Designing a minibinder against a Clostridium pyridoxamine 5-phosphate oxidase

The target was a pyridoxamine 5-phosphate oxidase from Clostridium, or possibly one domain of it, and the binder was a helical protein of 85 residues.

Target sequence: MINLDFLNKNVIGTFSTIDGDLIQTRMFQSLWVEGNKAFFCTGAKKDVFKELTKNNSVAFCTENNQSPVVSINGFVTFVEDIKYKEKAFKVLPMLEKIYTSTENPDFKVFYINIKEVKTFSFEEGPKKYTI

Starting binder sequence: SKEALLEEARRAFKKIAEEQEEDFSDMGDELMGDLRANSGEYSSKELAELLRQLFVLGFDVDPNSNNPKVRRFFRLVNLIERQDQ

Backbone model:
């Protein structure tokens, strides 16, 4: 029903994580989508990685410069198969410049297993989809 | 000029990296230098996209921050993007 193919366009949005009693946010860029799995990456030295290893509940909300604005909630799973890291380098060649090798232990690929999508546009108003 | 704007963006990027706890500062500055050195290989729009990617993929930064260094970086990227003439 809900079409998430726009995530294949490497959209930027706010990625939110749980850090004890706090919610932390930063900018993230989507890599691709496979069904209800939205793929992203991070570095193992970043605070966001430490937060995700303690609590994998997350949200991703697209920037408000597009319509509809899309908010995704779900749970993170890290993937270790090299094929995902190779795909990430192909999708965003900048990643190869940052991490050098798909085998770099700092380079982590993950997906959000999507449970809920909310959209907003002025034409249709707010909508909510449970997956 | 595009080259002058890129050097200003590199300096702004470096100041942001100095505030971060992540060990990205030296690599990020080197990559910014490479983008400047090879800027002739890219359209202004492609260059702006690469600069945004480097920022977003490299930093763990709150997008709702009123950090003037972050705002300056993105203002410079926007100016670079308009250098197609």
């Amino acid at each position: 029903m809900i079409n998430l193919d726009f995530l294949n366009k490497n959209v930027i949005g706010t990625f939110s994580t749980i850090d004890g009693d706090l919610i932390q946010t930063r900018m993230f860029q989507s890599l691709w989508v496979e069904g209800n799995k939205a793929f992203f990456c991070t570095g193992a030295k970043k605070d966001v990685f430490k937060e995700l290893t303690k609590n994998n509940s997350v949200a991703f909300c697209t920037e408000n410069n597009q319509s509809p604005v899309v908010s995704i909630n779900g749970f993170v799973t890290f993937v270790e198969d090299i094929k995902y890291k190779e795909k990430a380098f192909k999708v965003l060649p900048m990643l190869e410049k940052i991490y050098t090798s798909t085998e770099n232990p700092d380079f982590k690929v993950f997906y959000i297993n999507i449970k809920e999508v909310k959209t907003f546009s002025f034409e249709e108003g707010p909508k909510k989809y449970t997956i | 000029s595009k080259e002058a704007l890129l050097e200003e963006a590199r300096r702004a990027f470096k100041k942001i990296a100095e505030e971060q706890e992540e060990d990205f500062s030296d690599m990020g500055d080197e990559l910014m230098g490479d983008l400047r050195a090879n800027s002739g290989e890219y359209s202004s729009k492609e260059l702006a996209e690469l600069l945004r990617q480097l920022f977003v993929l490299g930093f763990d930064v709150d997008p709702n921050s009123n950090n003037p260094k972050v705002r300056r970086f993105f203002r410079l990227v926007n100016l670079i993007e308009r250098q197609d003439q």

The site on the target included a largely hydrophobic patch around L92, M94, L95 and I98, a strand surface with I12, T14 and T25 through Q29, and a mostly charged stretch from K45 to V48. The binder faced it mainly with its third helix and the following loop, supported by its second and fourth helices.

Every structure and outcome here was computed, and none rests on a binding measurement. Each variant was made by changing the running best, initially the starting binder, and was compared with it.

1. With D60E adopted, the binder was predicted to hold the target more tightly. In the binder's loop, D60 had formed a salt bridge with target R26 and a hydrogen bond to the backbone of target V48. E60 gave up the bridge, lay against target K46 and D47, and hydrogen-bonded to the backbone of both D47 and V48. Its extra methylene probably let the carboxylate reach that backbone better, although it remained near the like charge of D47. This variant became the running best.

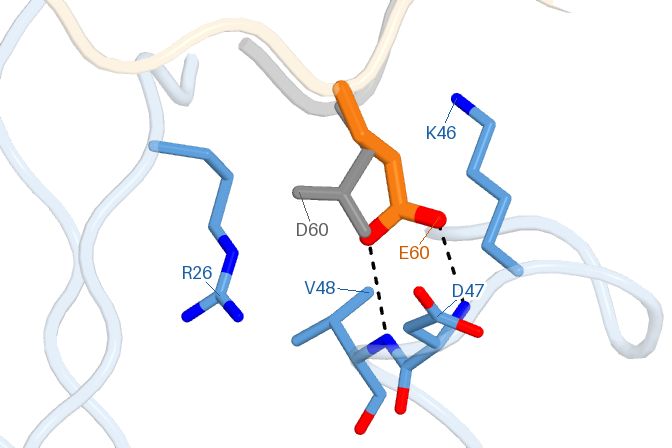
D60E beside target R26, K46, D47 and V48, with the old side chain in gray, the new one in orange and target residues in blue. In every panel, a dashed line is a polar contact in that particular model; a bond that most other predictions lack is treated as absent in the text.

2. The next change was E60M, which gave a far looser predicted binder than the running best. Methionine has no carboxylate to accept backbone hydrogen bonds, and it found no lasting contact with the target. Binder F59 gained a backbone hydrogen bond to target K46, but binder L57 left target I98, and binder V61 and D62 lost their hydrogen bonds to the target strand. The glutamate appeared to anchor the whole loop.

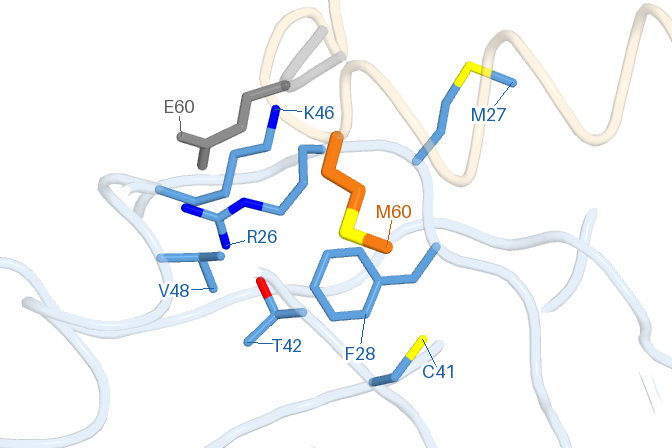
E60M with target R26, M27, F28, C41, T42, K46 and V48.

3. In predicted binding, the P63A variant was essentially unchanged. The binder's loop proline had rested against target T14, R26 and M27, whereas alanine reached only T14. A small nonpolar side chain seemed to be enough here, but with no advantage to alanine, the proline stayed.

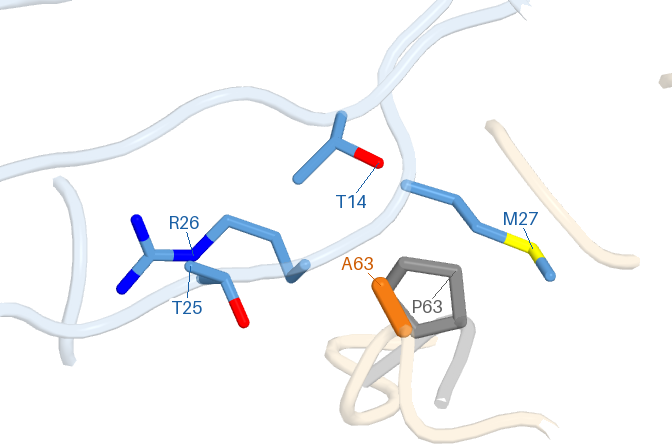
P63A with target T14, T25, R26 and M27.

4. The binder was altered by F24L, and its modelled grip stayed about as it was. F24, in the second helix, had made no consistent contact, and leucine only grazed target I98. Binder E60 gained a salt bridge to target R26 and binder V61 leaned onto target M27, while binder L31 left target I98 and binder D62 lost its bond to target T25. These shifts may have cancelled out.

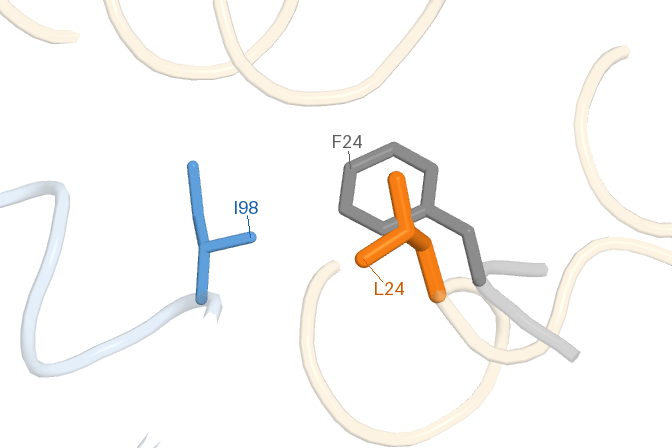
F24L with target I98.

5. The predicted outcome for L57F, compared with the running best, was a large loss. L57, in the binder's third helix, had nestled among target L92, M94, L95 and I98, with its backbone hydrogen-bonded to target K46. Phenylalanine reached target C41 but lost both M94 and the hydrogen bond. The rigid ring probably could not fit this pocket without displacing the binder's backbone.

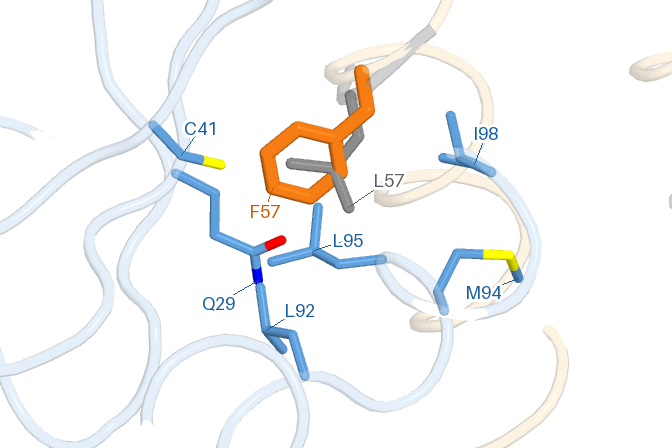
L57F with target Q29, C41, L92, M94, L95 and I98.

6. With L50Y in place, the target was expected to be held more weakly. Leucine and tyrosine both touched target M94 from the third helix, so the larger residue found no new partner, and binder L31 lost contact with target I98. The bulkier, more polar ring may have disturbed the way the binder's helices met the hydrophobic patch.

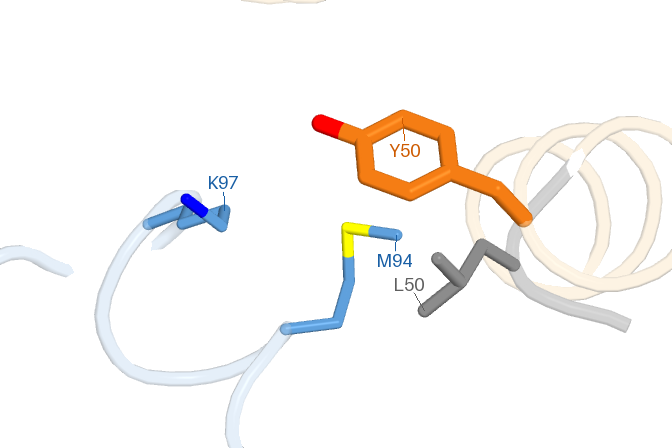
L50Y with target M94 and K97.

7. When L54F was evaluated, the result was a much weaker predicted binder. Like the leucine before it, this third-helix phenylalanine lay against target M94 and I98. Around it, binder L31 moved from target I98 to M94, binder E60 picked up target R26 and V48, and binder D62 lost its bond to target T25. Crowding by the ring is a plausible cause, though the contacts alone did not explain so large a drop.

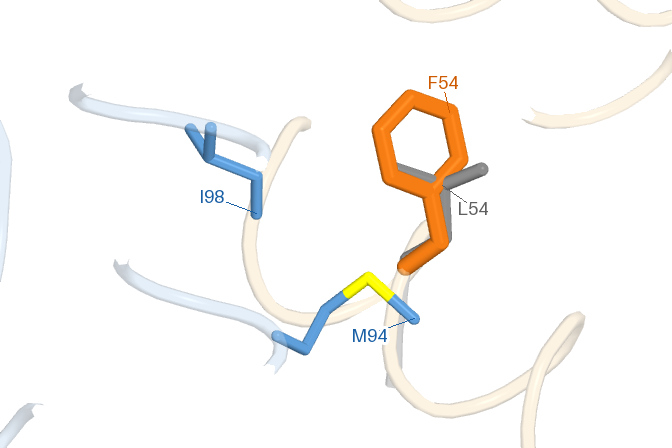
L54F with target M94 and I98.

8. As for binding, the L57T variant was predicted to be impaired. Of leucine's hydrophobic partners, threonine kept only target I98, and it lost the backbone bond to target K46. It hydrogen-bonded to target Q29 instead, as did binder Q53, while binder L50, L54 and V56 each lost some hydrophobic contact. Together with L57F, this suggested that the pocket needed leucine's size and shape, for which new polar contacts were a poor substitute.

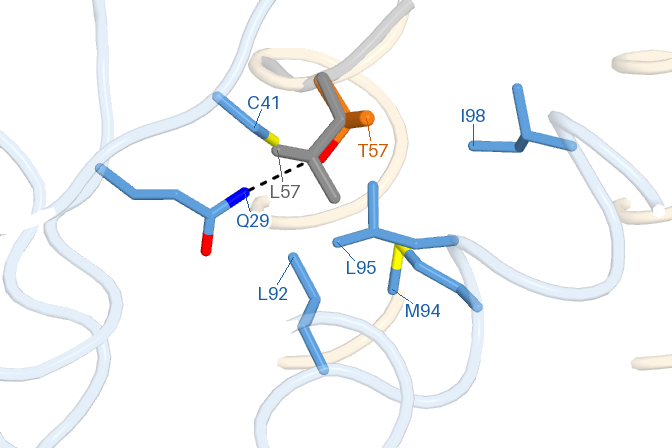
L57T with target Q29, C41, L92, M94, L95 and I98.

9. Introducing F59A loosened the binder's modelled grip considerably. Both side chains at this loop position merely brushed target K46, yet the neighbours shifted. Binder L57 lost its bond to K46 and its contact with target I98, and binder E60 let go of the target D47 backbone and reached target F28 and T42. A new hydrogen bond from binder Q20 to K46 did not compensate. F59 probably served to brace the binder's own structure.

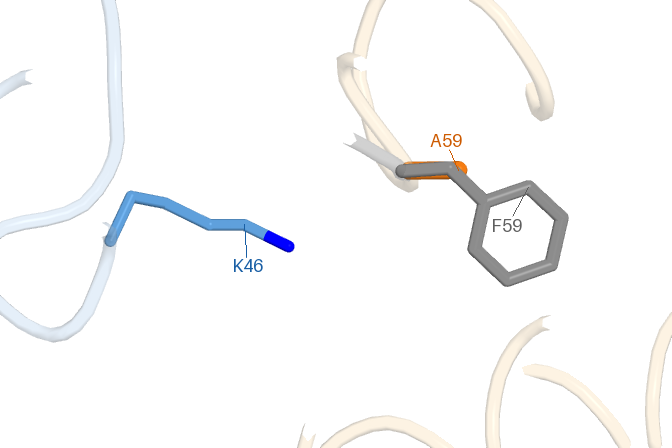
F59A with target K46.

10. For V56N, the computed result was a heavy loss against the running best. The third-helix valine had sat against target I12, M27 and F28, while asparagine made only glancing contact with I12 and M27. Binder V61 lost its backbone pairing with target M27, binder F74 left that same residue, and binder P63 left target T14, although binder E60 gained the R26 salt bridge. A polar amide apparently could not seat the helix on this nonpolar surface.

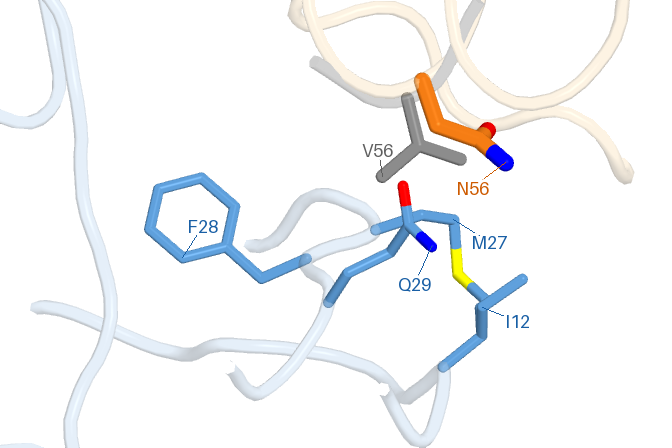
V56N with target I12, M27, F28 and Q29.

11. If E60N were adopted, the predicted hold on the target would be far weaker. Asparagine still touched target K46 but made neither backbone hydrogen bond to target D47 and V48. It removed the like-charge pairing with D47, as methionine had, and both fared badly. The position seemed to need a carboxylate, preferably with glutamate's reach.

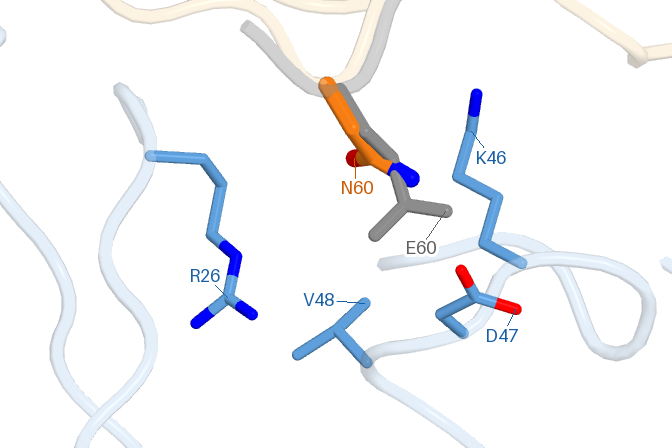
E60N with target R26, K46, D47 and V48.

12. The change evaluated next was R52L, and the resulting binder was predicted to be about as tight as the running best. The third-helix arginine had only skimmed target I12, whereas leucine settled against it. That pairing was chemically sensible, but perhaps too peripheral to matter, and it was not carried forward.

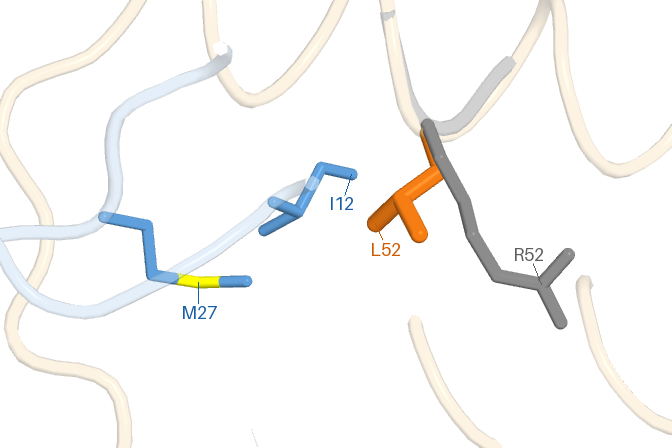
R52L with target I12 and M27.

13. Binding by the F59W variant was predicted to be severely impaired. Tryptophan, like phenylalanine, hardly touched target K46, and binder E60 even gained contacts with target R26 and V48, so the contacts did not account for the loss. Since both a smaller and a larger side chain fared badly, phenylalanine may have fitted a particular space within the binder.

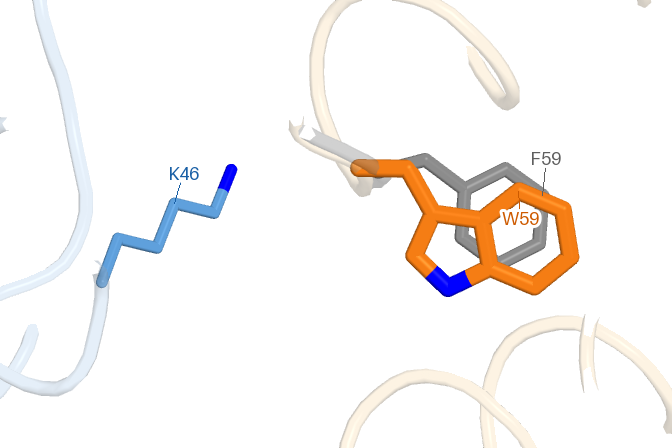
F59W with target K46.

14. The binder was altered by D62P, and its predicted grip tightened. The loop aspartate had hydrogen-bonded to target T25, whereas proline only lightly touched target T25, R26 and M27. Binder V61 gained contact with target M27, and binder P63 left target R26. Proline restricts the backbone, so it may have held the loop in a shape suited to the target strand, outweighing the lost bond. This variant, carrying D60E+D62P, became the running best.

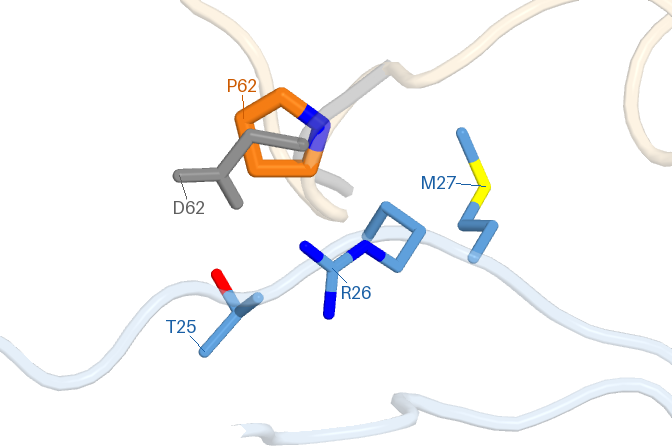
D62P with target T25, R26 and M27.

15. Against the new running best, P63S came out as a predicted loss. Serine replaced proline's nonpolar contacts with target T14 and M27 by a hydrogen bond to T14. Alanine had been tolerated here, so a hydroxyl may simply suit this spot poorly. However, alanine was tested before D62P, which made the comparison imperfect.

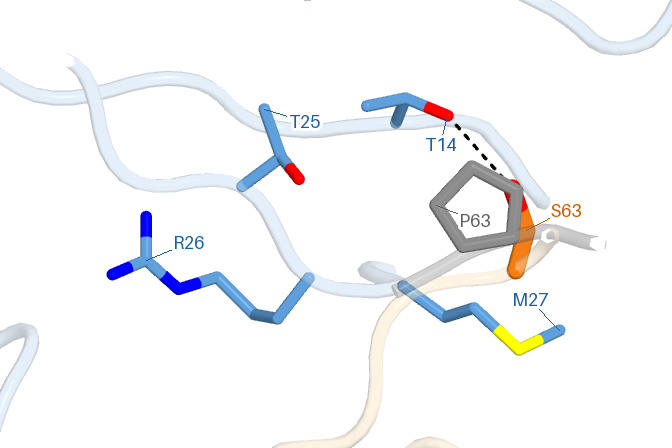
P63S with target T14, T25, R26 and M27.

16. With G58T adopted, the target was predicted to be held less tightly. At the end of the binder's third helix, threonine kept glycine's backbone hydrogen bond to target K46, but binder L57 lost its own bond to K46 and binder L54 left target I98. New salt bridges, from binder E22 to target K46 and binder E60 to target R26, did not offset this. Glycine can take backbone angles that are difficult for threonine, and this turn may have needed them.

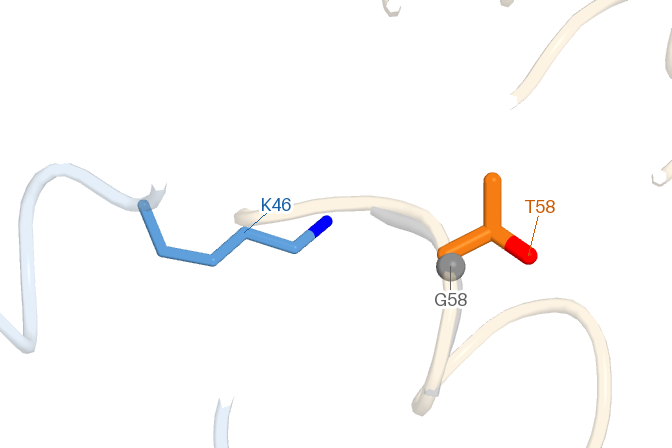
G58T with target K46.

17. Evaluating N66S gave a binder with about the same predicted affinity as the running best. Neither residue at this loop position made a sustained contact with the target. Exchanging small polar side chains away from the interface was presumably of little consequence, and N66 stayed.

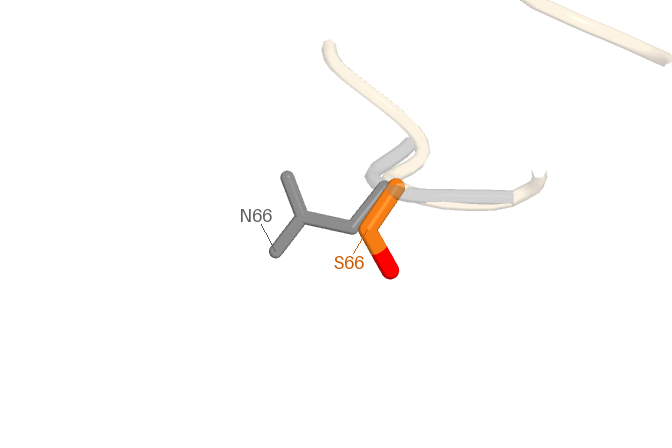
N66S, with no target residue close enough to be drawn.

18. In modelled binding, the E22D variant was much the same as the running best. Neither glutamate nor aspartate in this binder loop reliably engaged the target. The difference of a methylene had mattered at position 60, but here it had no evident partner to act on, and E22 was retained.

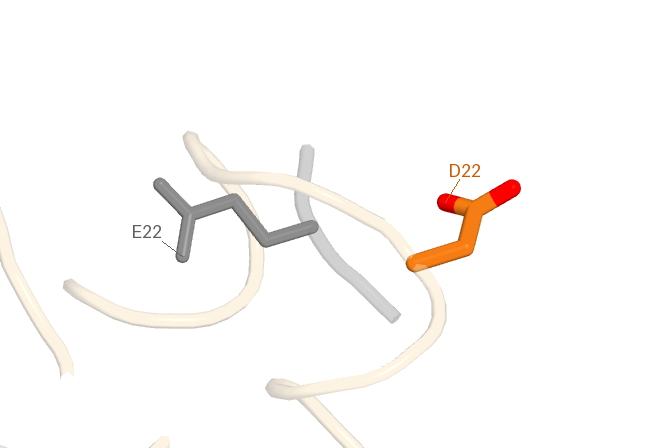
E22D, with no target residue close enough to be drawn.

The best design overall was the D60E+D62P variant. It was predicted to bind far better than the starting binder, and its interface was modelled with confidence.

Final binder sequence: SKEALLEEARRAFKKIAEEQEEDFSDMGDELMGDLRANSGEYSSKELAELLRQLFVLGFEVPPNSNNPKVRRFFRLVNLIERQDQ

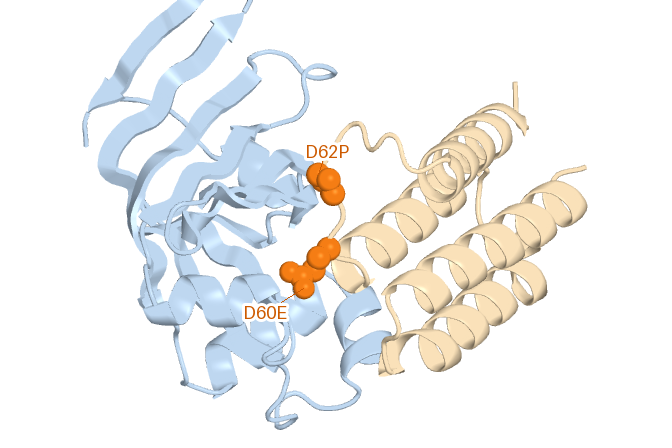
The whole final complex, with the target in pale blue, the binder in pale orange and the side chains that differ from the start as orange spheres.

For this target, the predictions favor an aliphatic face on the binder's third helix. Leucines at binder positions 50, 54 and 57 covered the patch around target M94 and I98, and valine at 56 met target I12, M27 and F28. Binder M27, L31, F55 and F74 added nonpolar contacts but were never varied. Aromatic rings at 50, 54 or 57 were disfavored, as were the polar replacements tried at 56 and 57.

The predictions also favor a precisely shaped turn and loop after that helix. This meant glycine at binder position 58, phenylalanine at 59 despite its slight target contact, and glutamate at 60 to reach the backbone of target D47 and V48. Binder V61 paired its backbone with target M27, followed by proline at 62 and a small nonpolar residue at 63. Binder positions 22, 24, 52 and 66 tolerated the changes tried.

Above all, the predictions argue against giving up the carboxylate at binder position 60, resizing F59, or trading hydrophobic fit for extra polar contacts. The salt bridge from binder E60 to target R26 appeared in several variants, and none of them was predicted to bind better than the running best.